The target is a DUF3368 domain-containing protein.

Target sequence: MTVVADSSPLISFARAKKLHIIRNVYEEIIIPPQVYNEIVVKGKRKPGAEEIQKASWIRIQKPKNQFEVEKLKARFDPGESEAMILAVELKAVLLADEGVVIKEARKRGLEITSTLLILEEAKNKHLIKSVKEELDNLISNGFRATAELIRNTLQKVGE

Starting minibinder sequence: QEDLTPEERNVRFHDLADRFFEAEDEIENGNATPAIRAERRRVLRELARLFRDHPNFESLFGPYE

This is the structural model for those sequences.
Amino acid sequence: MTVVADSSPLISFARAKKLHIIRNVYEEIIIPPQVYNEIVVKGKRKPGAEEIQKASWIRIQKPKNQFEVEKLKARFDPGESEAMILAVELKAVLLADEGVVIKEARKRGLEITSTLLILEEAKNKHLIKSVKEELDNLISNGFRATAELIRNTLQKVGE
Amino acid sequence: QEDLTPEERNVRFHDLADRFFEAEDEIENGNATPAIRAERRRVLRELARLFRDHPNFESLFGPYE
């Protein structure tokens, strides 16, 4: 299954040194150049940037439809804009955590995954033992979610 | 290739990549002056000279037009 990733979920897993969880769930993760720019170039020396720079298994690909990318940049960051258009082009799942990005992506017919959905899938595939344990690790490294969303996620997986 | 340590190569890569993406942003925001276009060409040439064998070079820095 092919996933195109926005910056925020990658940074969350990278800060926790848990990028392998994403790798094991999806096998192929693609980012556009502007997501790489945001994380690795602009985010140099920030926690998580080096982990993503070293993740040679993450593929980088430019979206072809630059006209649509430019239209989205009026409302979204360059990385978000490129990721959405690239996901449309590849018929890929979009990995995103931000509500406004998710809403726009759904209007464009994209299937969405998220940080919490990755943890749920990883448990279902027996790749992790506890969603709560991994989620606590992500939160201690800066991941944010509402108490309601966390509660609902843990309830779904029987934790 | 120059005799740079891995750390020196990484610093050089980040410097050049930062300048490349800044020039791209200036052009996109309507500041496509001859000086900015020349900077982009100069930086891209240096990136190609030092990092052409980077597995993501074409995807990161290659032309779209």
């Amino acid at each position: 299954m092919t996933v195109v990733a926005d910056s925020s979920p990658l940074i969350s897993f990278a800060r926790a040194k848990k990028l392998h969880i994403i790798r094991n769930v999806y096998e192929e993760i693609i980012i556009p150049p502007q997501v790489y720019n945001e994380i690795v170039v602009k985010g140099k020396r920030k926690p998580g940037a080096e982990e993503i720079q070293k993740a040679s298994w993450i593929r980088i690909q430019k979206p072809k439809n630059q006209f649509e990318v430019e239209k989205l940049k009026a409302r979204f960051d360059p990385g978000e804009s490129e990721a959405m258009i690239l996901a449309v082009e590849l018929k890929a799942v979009l990995l995103a955590d931000e509500g406004v990005v998710i809403k726009e992506a759904r209007k464009r017919g994209l299937e969405i995954t998220s940080t919490l959905l990755i943890l749920e899938e990883a448990k279902n595939k027996h790749l992790i033992k506890s969603v709560k344990e991994e989620l606590d690790n992500l939160i201690s490294n800066g991941f944010r979610a509402t108490a309601e969303l966390i509660r609902n996620t843990l309830q779904k997986v029987g934790e | 290739q120059e005799d740079l340590t891995p750390e020196e190569r990484n610093v050089r890569f980040h410097d050049l990549a930062d300048r490349f993406f800044e020039a791209e942003d200036e052009i996109e925001n309507g500041n496509a002056t001859p000086a900015i276009r020349a900077e982009r060409r100069r930086v891209l040439r240096e990136l190609a000279r030092l990092f052409r064998d980077h597995p993501n070079f074409e995807s990161l820095f290659g032309p779209y037009e």

All structures and binding effects here are model predictions, so experiments might show something different.

The first mutant carried Phe21Val, in helix 1 of the binder, where the phenylalanine ring had rested against the target's Pro33, Asn37 and Val41. By the model, it was less likely to bind than the starting design, which remained the incumbent. It could not be placed on the target with confidence. Valine is hydrophobic too, but probably too short to span three residues along a target helix.

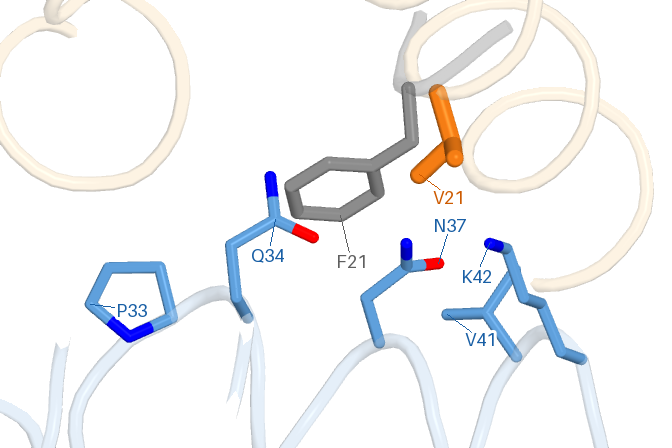
Phe21Val laid onto the earlier pose near target Pro33, Asn37 and Val41, with the old side chain gray, the new one orange and target residues blue. Throughout, dashed lines are the polar contacts of just the one model drawn; the description keeps to bonds found in a majority of the models.

Ser59Gly, in helix 3, removed a side chain that had touched the target's Ile60 and hydrogen-bonded to its backbone. The mutation was predicted to be helpful, and this mutant became the incumbent. Gly59 only grazed target Pro33, Ile60 and Lys62, while the binder's Glu24 gained a salt bridge with Lys62. Having no side chain here may have let the binder settle more comfortably beside the target strand, outweighing the lost hydrogen bond.

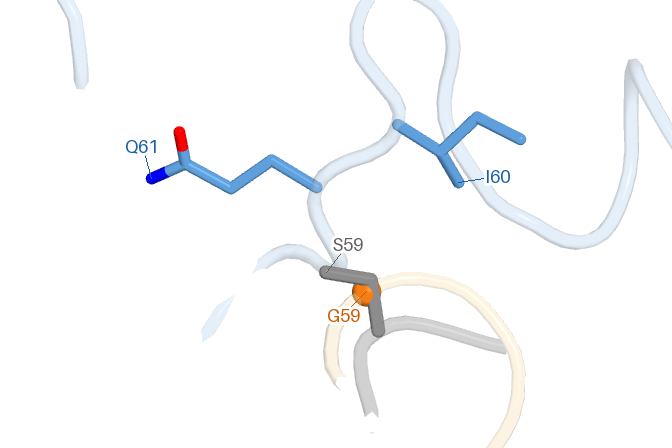
Ser59Gly beside the target's Ile60 and Gln61.

Asn56Glu altered a binder loop residue that had lain against target Ile60 and hydrogen-bonded to the backbones of Ile58 and Ile60. By the score, the mutant was inferior to the incumbent. It took a different pose, with Glu56 against target Gln61 and a backbone-to-backbone hydrogen bond to Lys62. An asparagine amide can both donate and accept hydrogen bonds, which suits an exposed backbone, and the longer glutamate, only an acceptor, presumably could not reproduce that pairing.

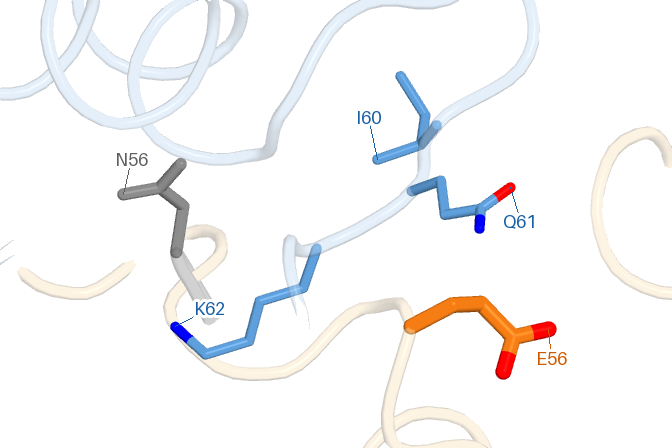
Asn56Glu near target Ile60, Gln61 and Lys62, with the old binder laid onto the new pose.

In helix 1, Ala17Ile enlarged a residue whose methyl group had touched the target's Val41. The model made this mutant far less likely to bind and found no reliable pose for it. A likely explanation is that the binder helix ran close to the target here, leaving too little room for a branched side chain.

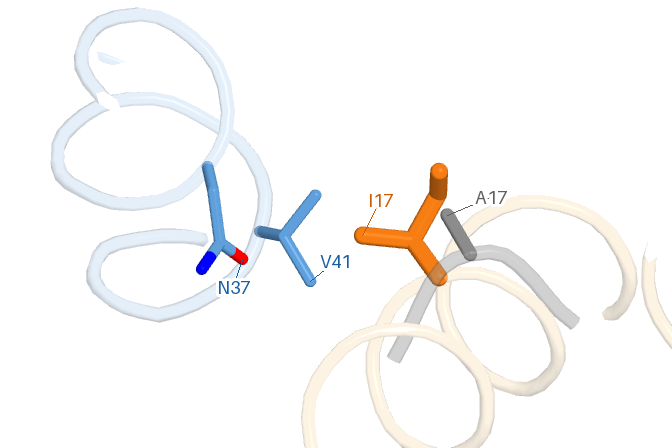
Ala17Ile laid onto the earlier pose, with the target's Asn37 and Val41.

His14Glu replaced a helix 1 histidine that had contacted target Val40 and Lys44 and formed a hydrogen bond with Gln53. It was predicted to be very harmful. No dependable pose emerged, even though a negative charge near Lys44 might have looked attractive. Perhaps the carboxylate was poorly suited to lying against the nonpolar Val40.

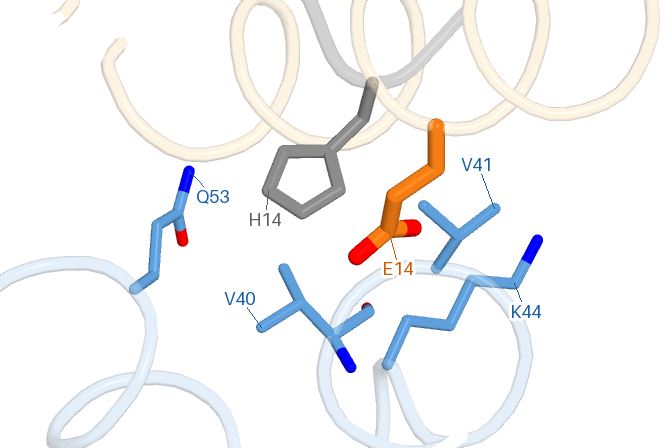
His14Glu with the target's Val40, Val41, Lys44 and Gln53.

His14Met put a flexible, nonpolar chain in place of the same histidine, with its contacts to target Val40, Lys44 and Gln53. This mutation was predicted to be harmless but no real gain, so the incumbent kept its histidine. Met14 lay against Val40, Val41 and Lys44 without the Gln53 hydrogen bond. Elsewhere, binder Leu60 picked up target Pro33, but Phe13 lost target Tyr36, Phe21 lost Val41, and Asn56 lost its bond to the Ile58 backbone. The new packing seems roughly to have balanced these losses.

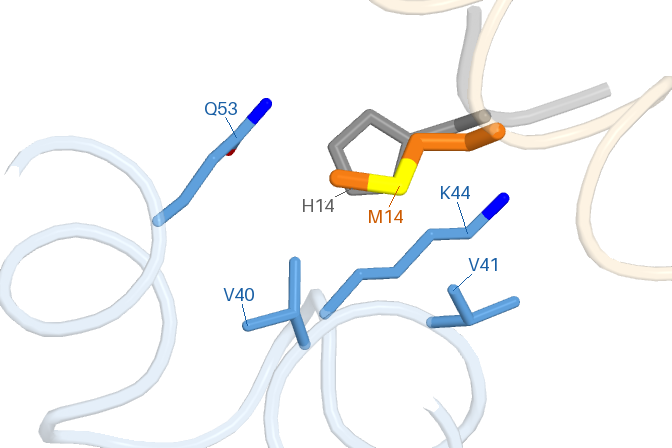
His14Met among target residues Val40, Val41, Lys44 and Gln53.

Gly59Val added a side chain in helix 3 where glycine had just brushed the target's Pro33, Ile60 and Lys62. The mutant was far inferior by the score. Its placement on the target was uncertain, so there were no trustworthy contacts to inspect. The glycine's sparse contacts evidently did not mean there was space to fill: valine probably crowded the target strand, and its branching is also awkward in a helix.

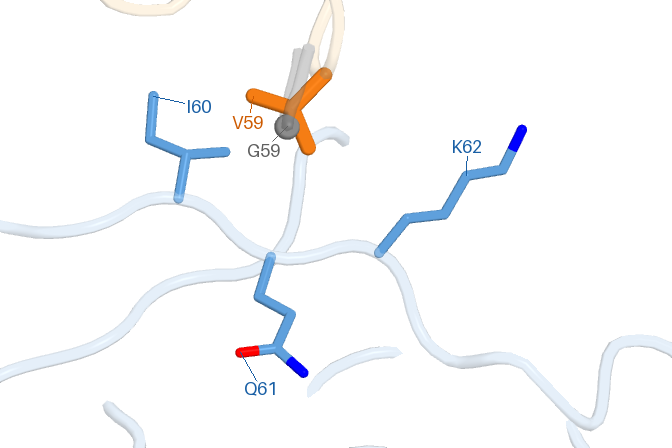
Gly59Val next to the target's Ile60, Gln61 and Lys62.

Asp18Val exchanged an acidic helix 1 residue, which had sat against target Val41, for a nonpolar one of similar size. By the model, this mutant was far more likely to bind, and it took over as the incumbent. Val18 still touched Val41, but the pose shifted. Binder His14 left Lys44 to pack against and hydrogen-bond with target Tyr36, Phe13 lost its contact with Tyr36, and Asn10 moved its hydrogen bond from the Gln53 side chain to that residue's backbone. Pairing valine with valine probably spared the cost of stripping water from a charge, though the rearrangement may also have contributed.

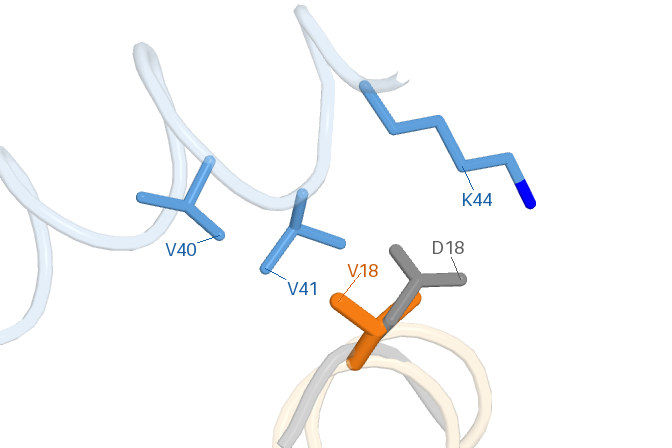
Asp18Val near target Val40, Val41 and Lys44, with the old binder laid onto the new pose.

His14Phe was made in this new setting, where the histidine touched the target's Tyr36 and Gln53 and hydrogen-bonded to Tyr36. The prediction was that it did great harm. Phe14 lay against Val40 and Gln53 and no longer engaged Tyr36. Binder Ala17 also lost Tyr36, and Asn10 lost its bond to the Gln53 backbone. The larger, rigid ring has no nitrogens for hydrogen bonding and may have displaced its neighbours. Methionine had been tolerated, but it is more pliable and was tried before the pose shifted.

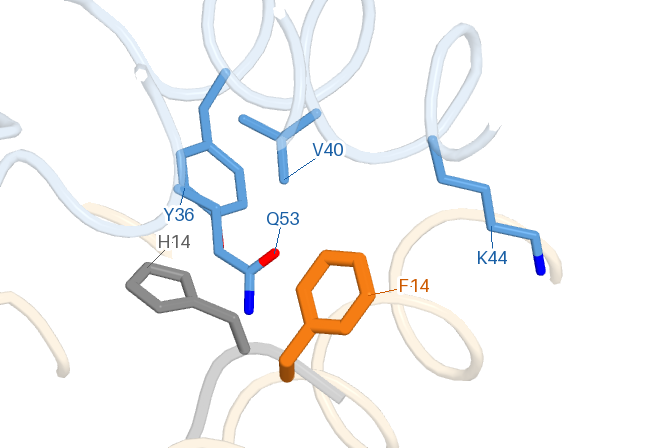
His14Phe with the target's Tyr36, Val40, Lys44 and Gln53.

Leu60Ile moved the branch point of a helix 3 side chain that had nestled among the target's Pro33, Tyr36 and Ile60. The score put this mutant below the incumbent. The binder's new isoleucine touched only the target's Ile60, and a new backbone hydrogen bond between binder Gly59 and target Lys62 did not make up the difference. Leucine branches farther from the backbone, which probably let it reach Pro33 and Tyr36.

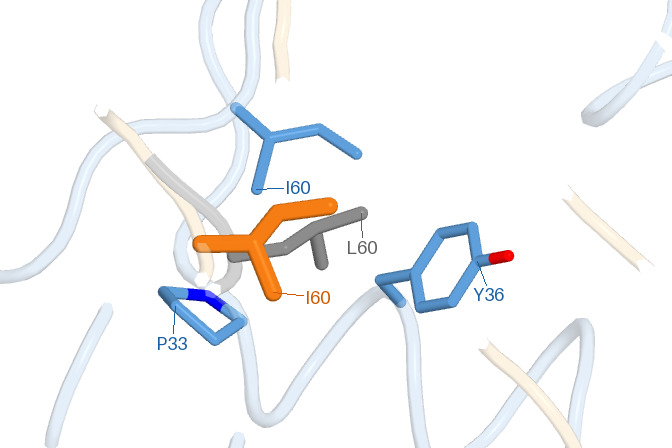
Binder mutation Leu60Ile beside the target's Pro33, Tyr36 and Ile60.

Leu60Pro replaced the same leucine, the partner of target Pro33, Tyr36 and Ile60, with a ring joined to the backbone. It left the binder much less likely to bind, according to the model. The proline reached only target Ile60, and the pose moved. Binder Phe13 gained contacts with Tyr36 and Ile60, but Phe21 lost Tyr36, Asp25 lost its hydrogen bond to target Asn37, and Asn56 lost its bond to the Ile58 backbone. Besides being short, proline may have distorted helix 3.

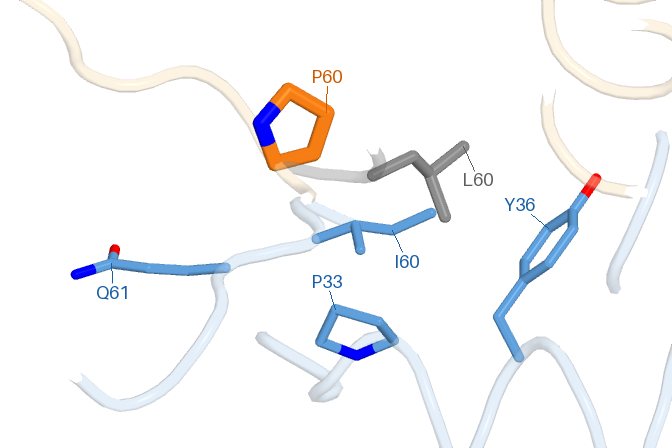
Leu60Pro with target residues Pro33, Tyr36, Ile60 and Gln61.

Phe21Tyr added a hydroxyl to the helix 1 ring that by then touched the target's Pro33, Tyr36, Asn37 and Val41. Superior by the score, this mutant became the incumbent. Tyr21 kept Pro33, Asn37 and Val41 but not Tyr36. Binder Pro55 came to rest on target Arg59, while binder Gly62 lost its backbone hydrogen bond to target Lys62. Tyrosine preserved the broad ring that valine had lacked, but its hydroxyl showed no hydrogen bond to the target, and the contacts do not clearly explain the gain.

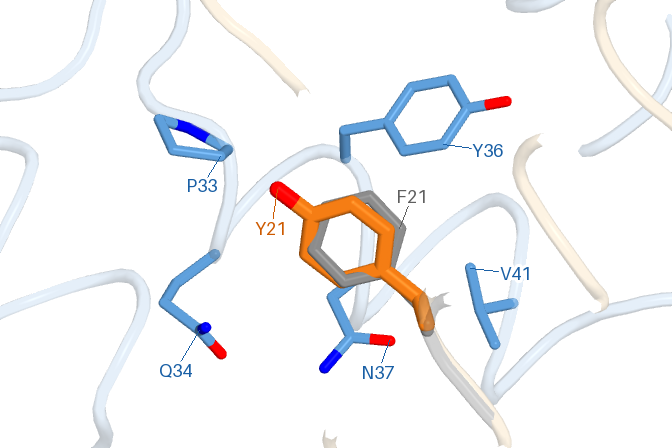
Phe21Tyr among the target's Pro33, Gln34, Tyr36, Asn37 and Val41.

Gly59Ala added a single methyl group where the binder's glycine had skimmed target Pro33, Ile60, Gln61 and Lys62. The mutation was predicted to be harmful. Ala59 pressed against Ile60 and Gln61, but the binder lost the contacts of Tyr21 with Pro33 and Pro55 with Arg59, along with the Asn56 bond to the Ile58 backbone. Alanine ordinarily suits a helix better than glycine, so crowding is the likelier cause, consistent with the serine and valine results.

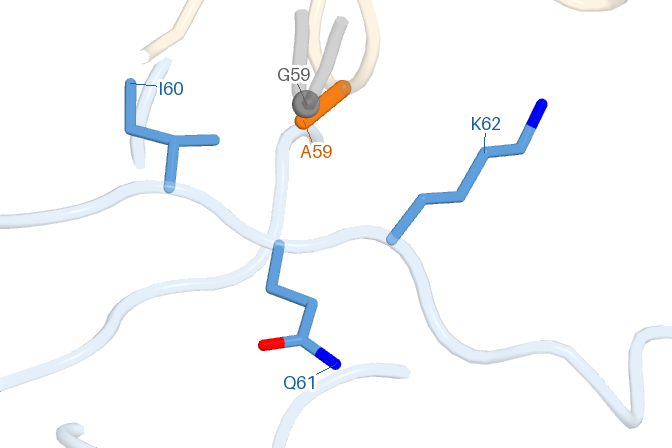
Gly59Ala alongside the target's Ile60, Gln61 and Lys62.

His14Glu was then tried on the current incumbent, whose histidine touched target Tyr36 and Gln53 and hydrogen-bonded to both Tyr36 and the Gln53 backbone. This mutant was far inferior by the score. Glu14 touched and hydrogen-bonded to Gln53 but gave up Tyr36. Binder Asn10 lost the Gln53 backbone, Ala17 lost Tyr36, and Glu22 lost a salt bridge with target Lys44. Glutamate had now fared badly in both settings, suggesting that a carboxylate could not supply the packing and hydrogen bonding this site favored.

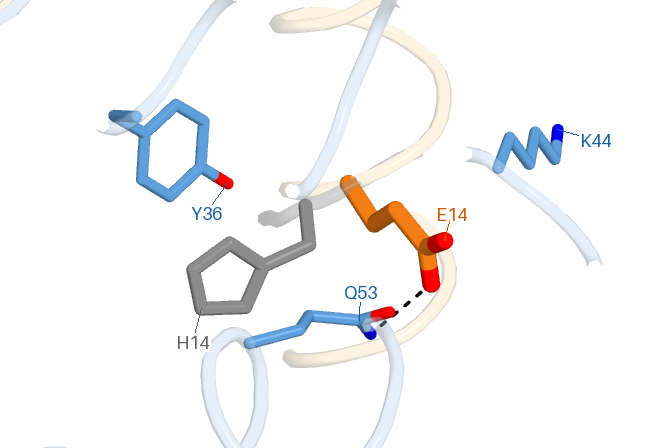
His14Glu near the target's Tyr36, Lys44 and Gln53.

Glu22Arg reversed the charge of the helix 1 residue that had formed that salt bridge with the target's Lys44. By the model, the mutant was less likely to bind. Arg22 stayed close to Lys44, so an attraction had presumably become a repulsion between two positive charges.

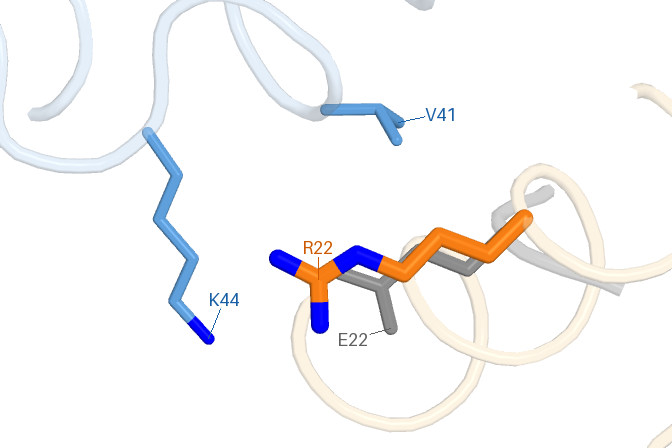
Glu22Arg with the target's Val41 and Lys44.

Leu60Arg put a long, charged side chain in helix 3 where leucine had met target Pro33, Tyr36 and Ile60. It was predicted to be severely harmful, and the model could not settle on a pose. The guanidinium group would probably have been costly to bury in this largely nonpolar patch, which even isoleucine had fitted less well than leucine.

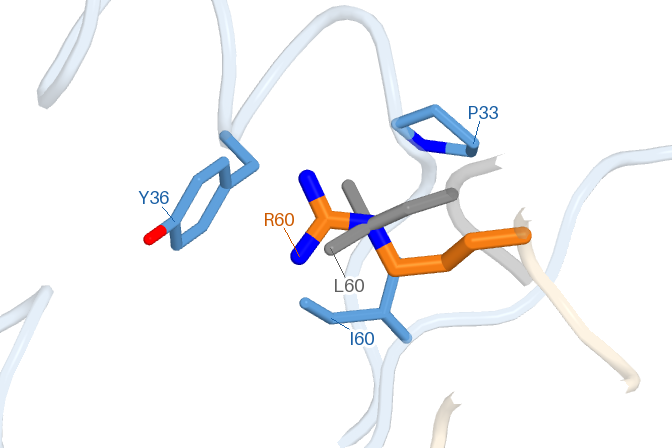
Leu60Arg beside target residues Pro33, Tyr36 and Ile60.

Asp25His changed a helix 1 aspartate that had hydrogen-bonded to the target's Asn37. The mutant proved inferior to the incumbent by the score. His25 made no consistent contact with the target, and binder Glu28 lost its salt bridge with target Lys73, although Gly62 regained its backbone bond to Lys62. The short carboxylate was probably better placed than the histidine ring to accept a hydrogen bond from Asn37.

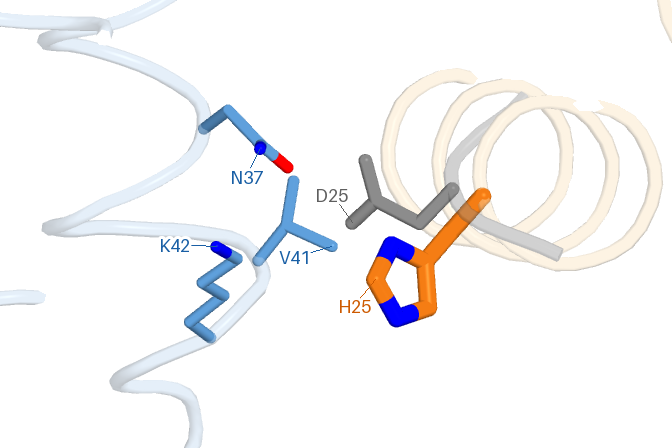
Asp25His near the target's Asn37, Val41 and Lys42.

The best design overall was the incumbent carrying Ser59Gly+Asp18Val+Phe21Tyr. By the model, it was far more likely to bind than the starting design, and its interface was predicted with confidence.

Final sequence: QEDLTPEERNVRFHDLAVRFYEAEDEIENGNATPAIRAERRRVLRELARLFRDHPNFEGLFGPYE

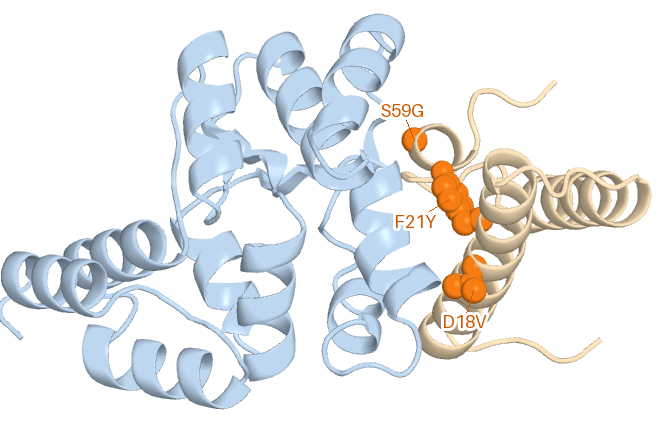
The whole final complex, with the target pale blue, the binder pale orange and side chains that differ from the start as orange spheres.

For this target, the predictions favored an interface carried by binder helix 1, with support from the loop at 55 and 56 and from helix 3. Its nonpolar centre called for valine rather than aspartate at binder position 18, facing target Val41, and an aromatic ring at 21, preferably tyrosine, across Pro33, Asn37 and Val41. Leucine at binder position 60 best fitted the target's Pro33, Tyr36 and Ile60. Close approaches called for small residues, alanine at 17 and glycine at 59.

Around that centre, the predictions favored the binder's His14 between target Tyr36 and Gln53, Asn56 against the backbone of Ile58 and Ile60, Asp25 at Asn37, and Glu22 opposite Lys44. Binder Asn10, Pro55 and Glu28 also touched the target, at Gln53, Arg59 and Lys73 respectively, but were never mutated. The changes to avoid, by the model, were added bulk at 17 or 59, a small side chain at 21, glutamate or phenylalanine at 14, glutamate at 56, histidine at 25, a positive charge at 22, and isoleucine, proline or arginine at 60.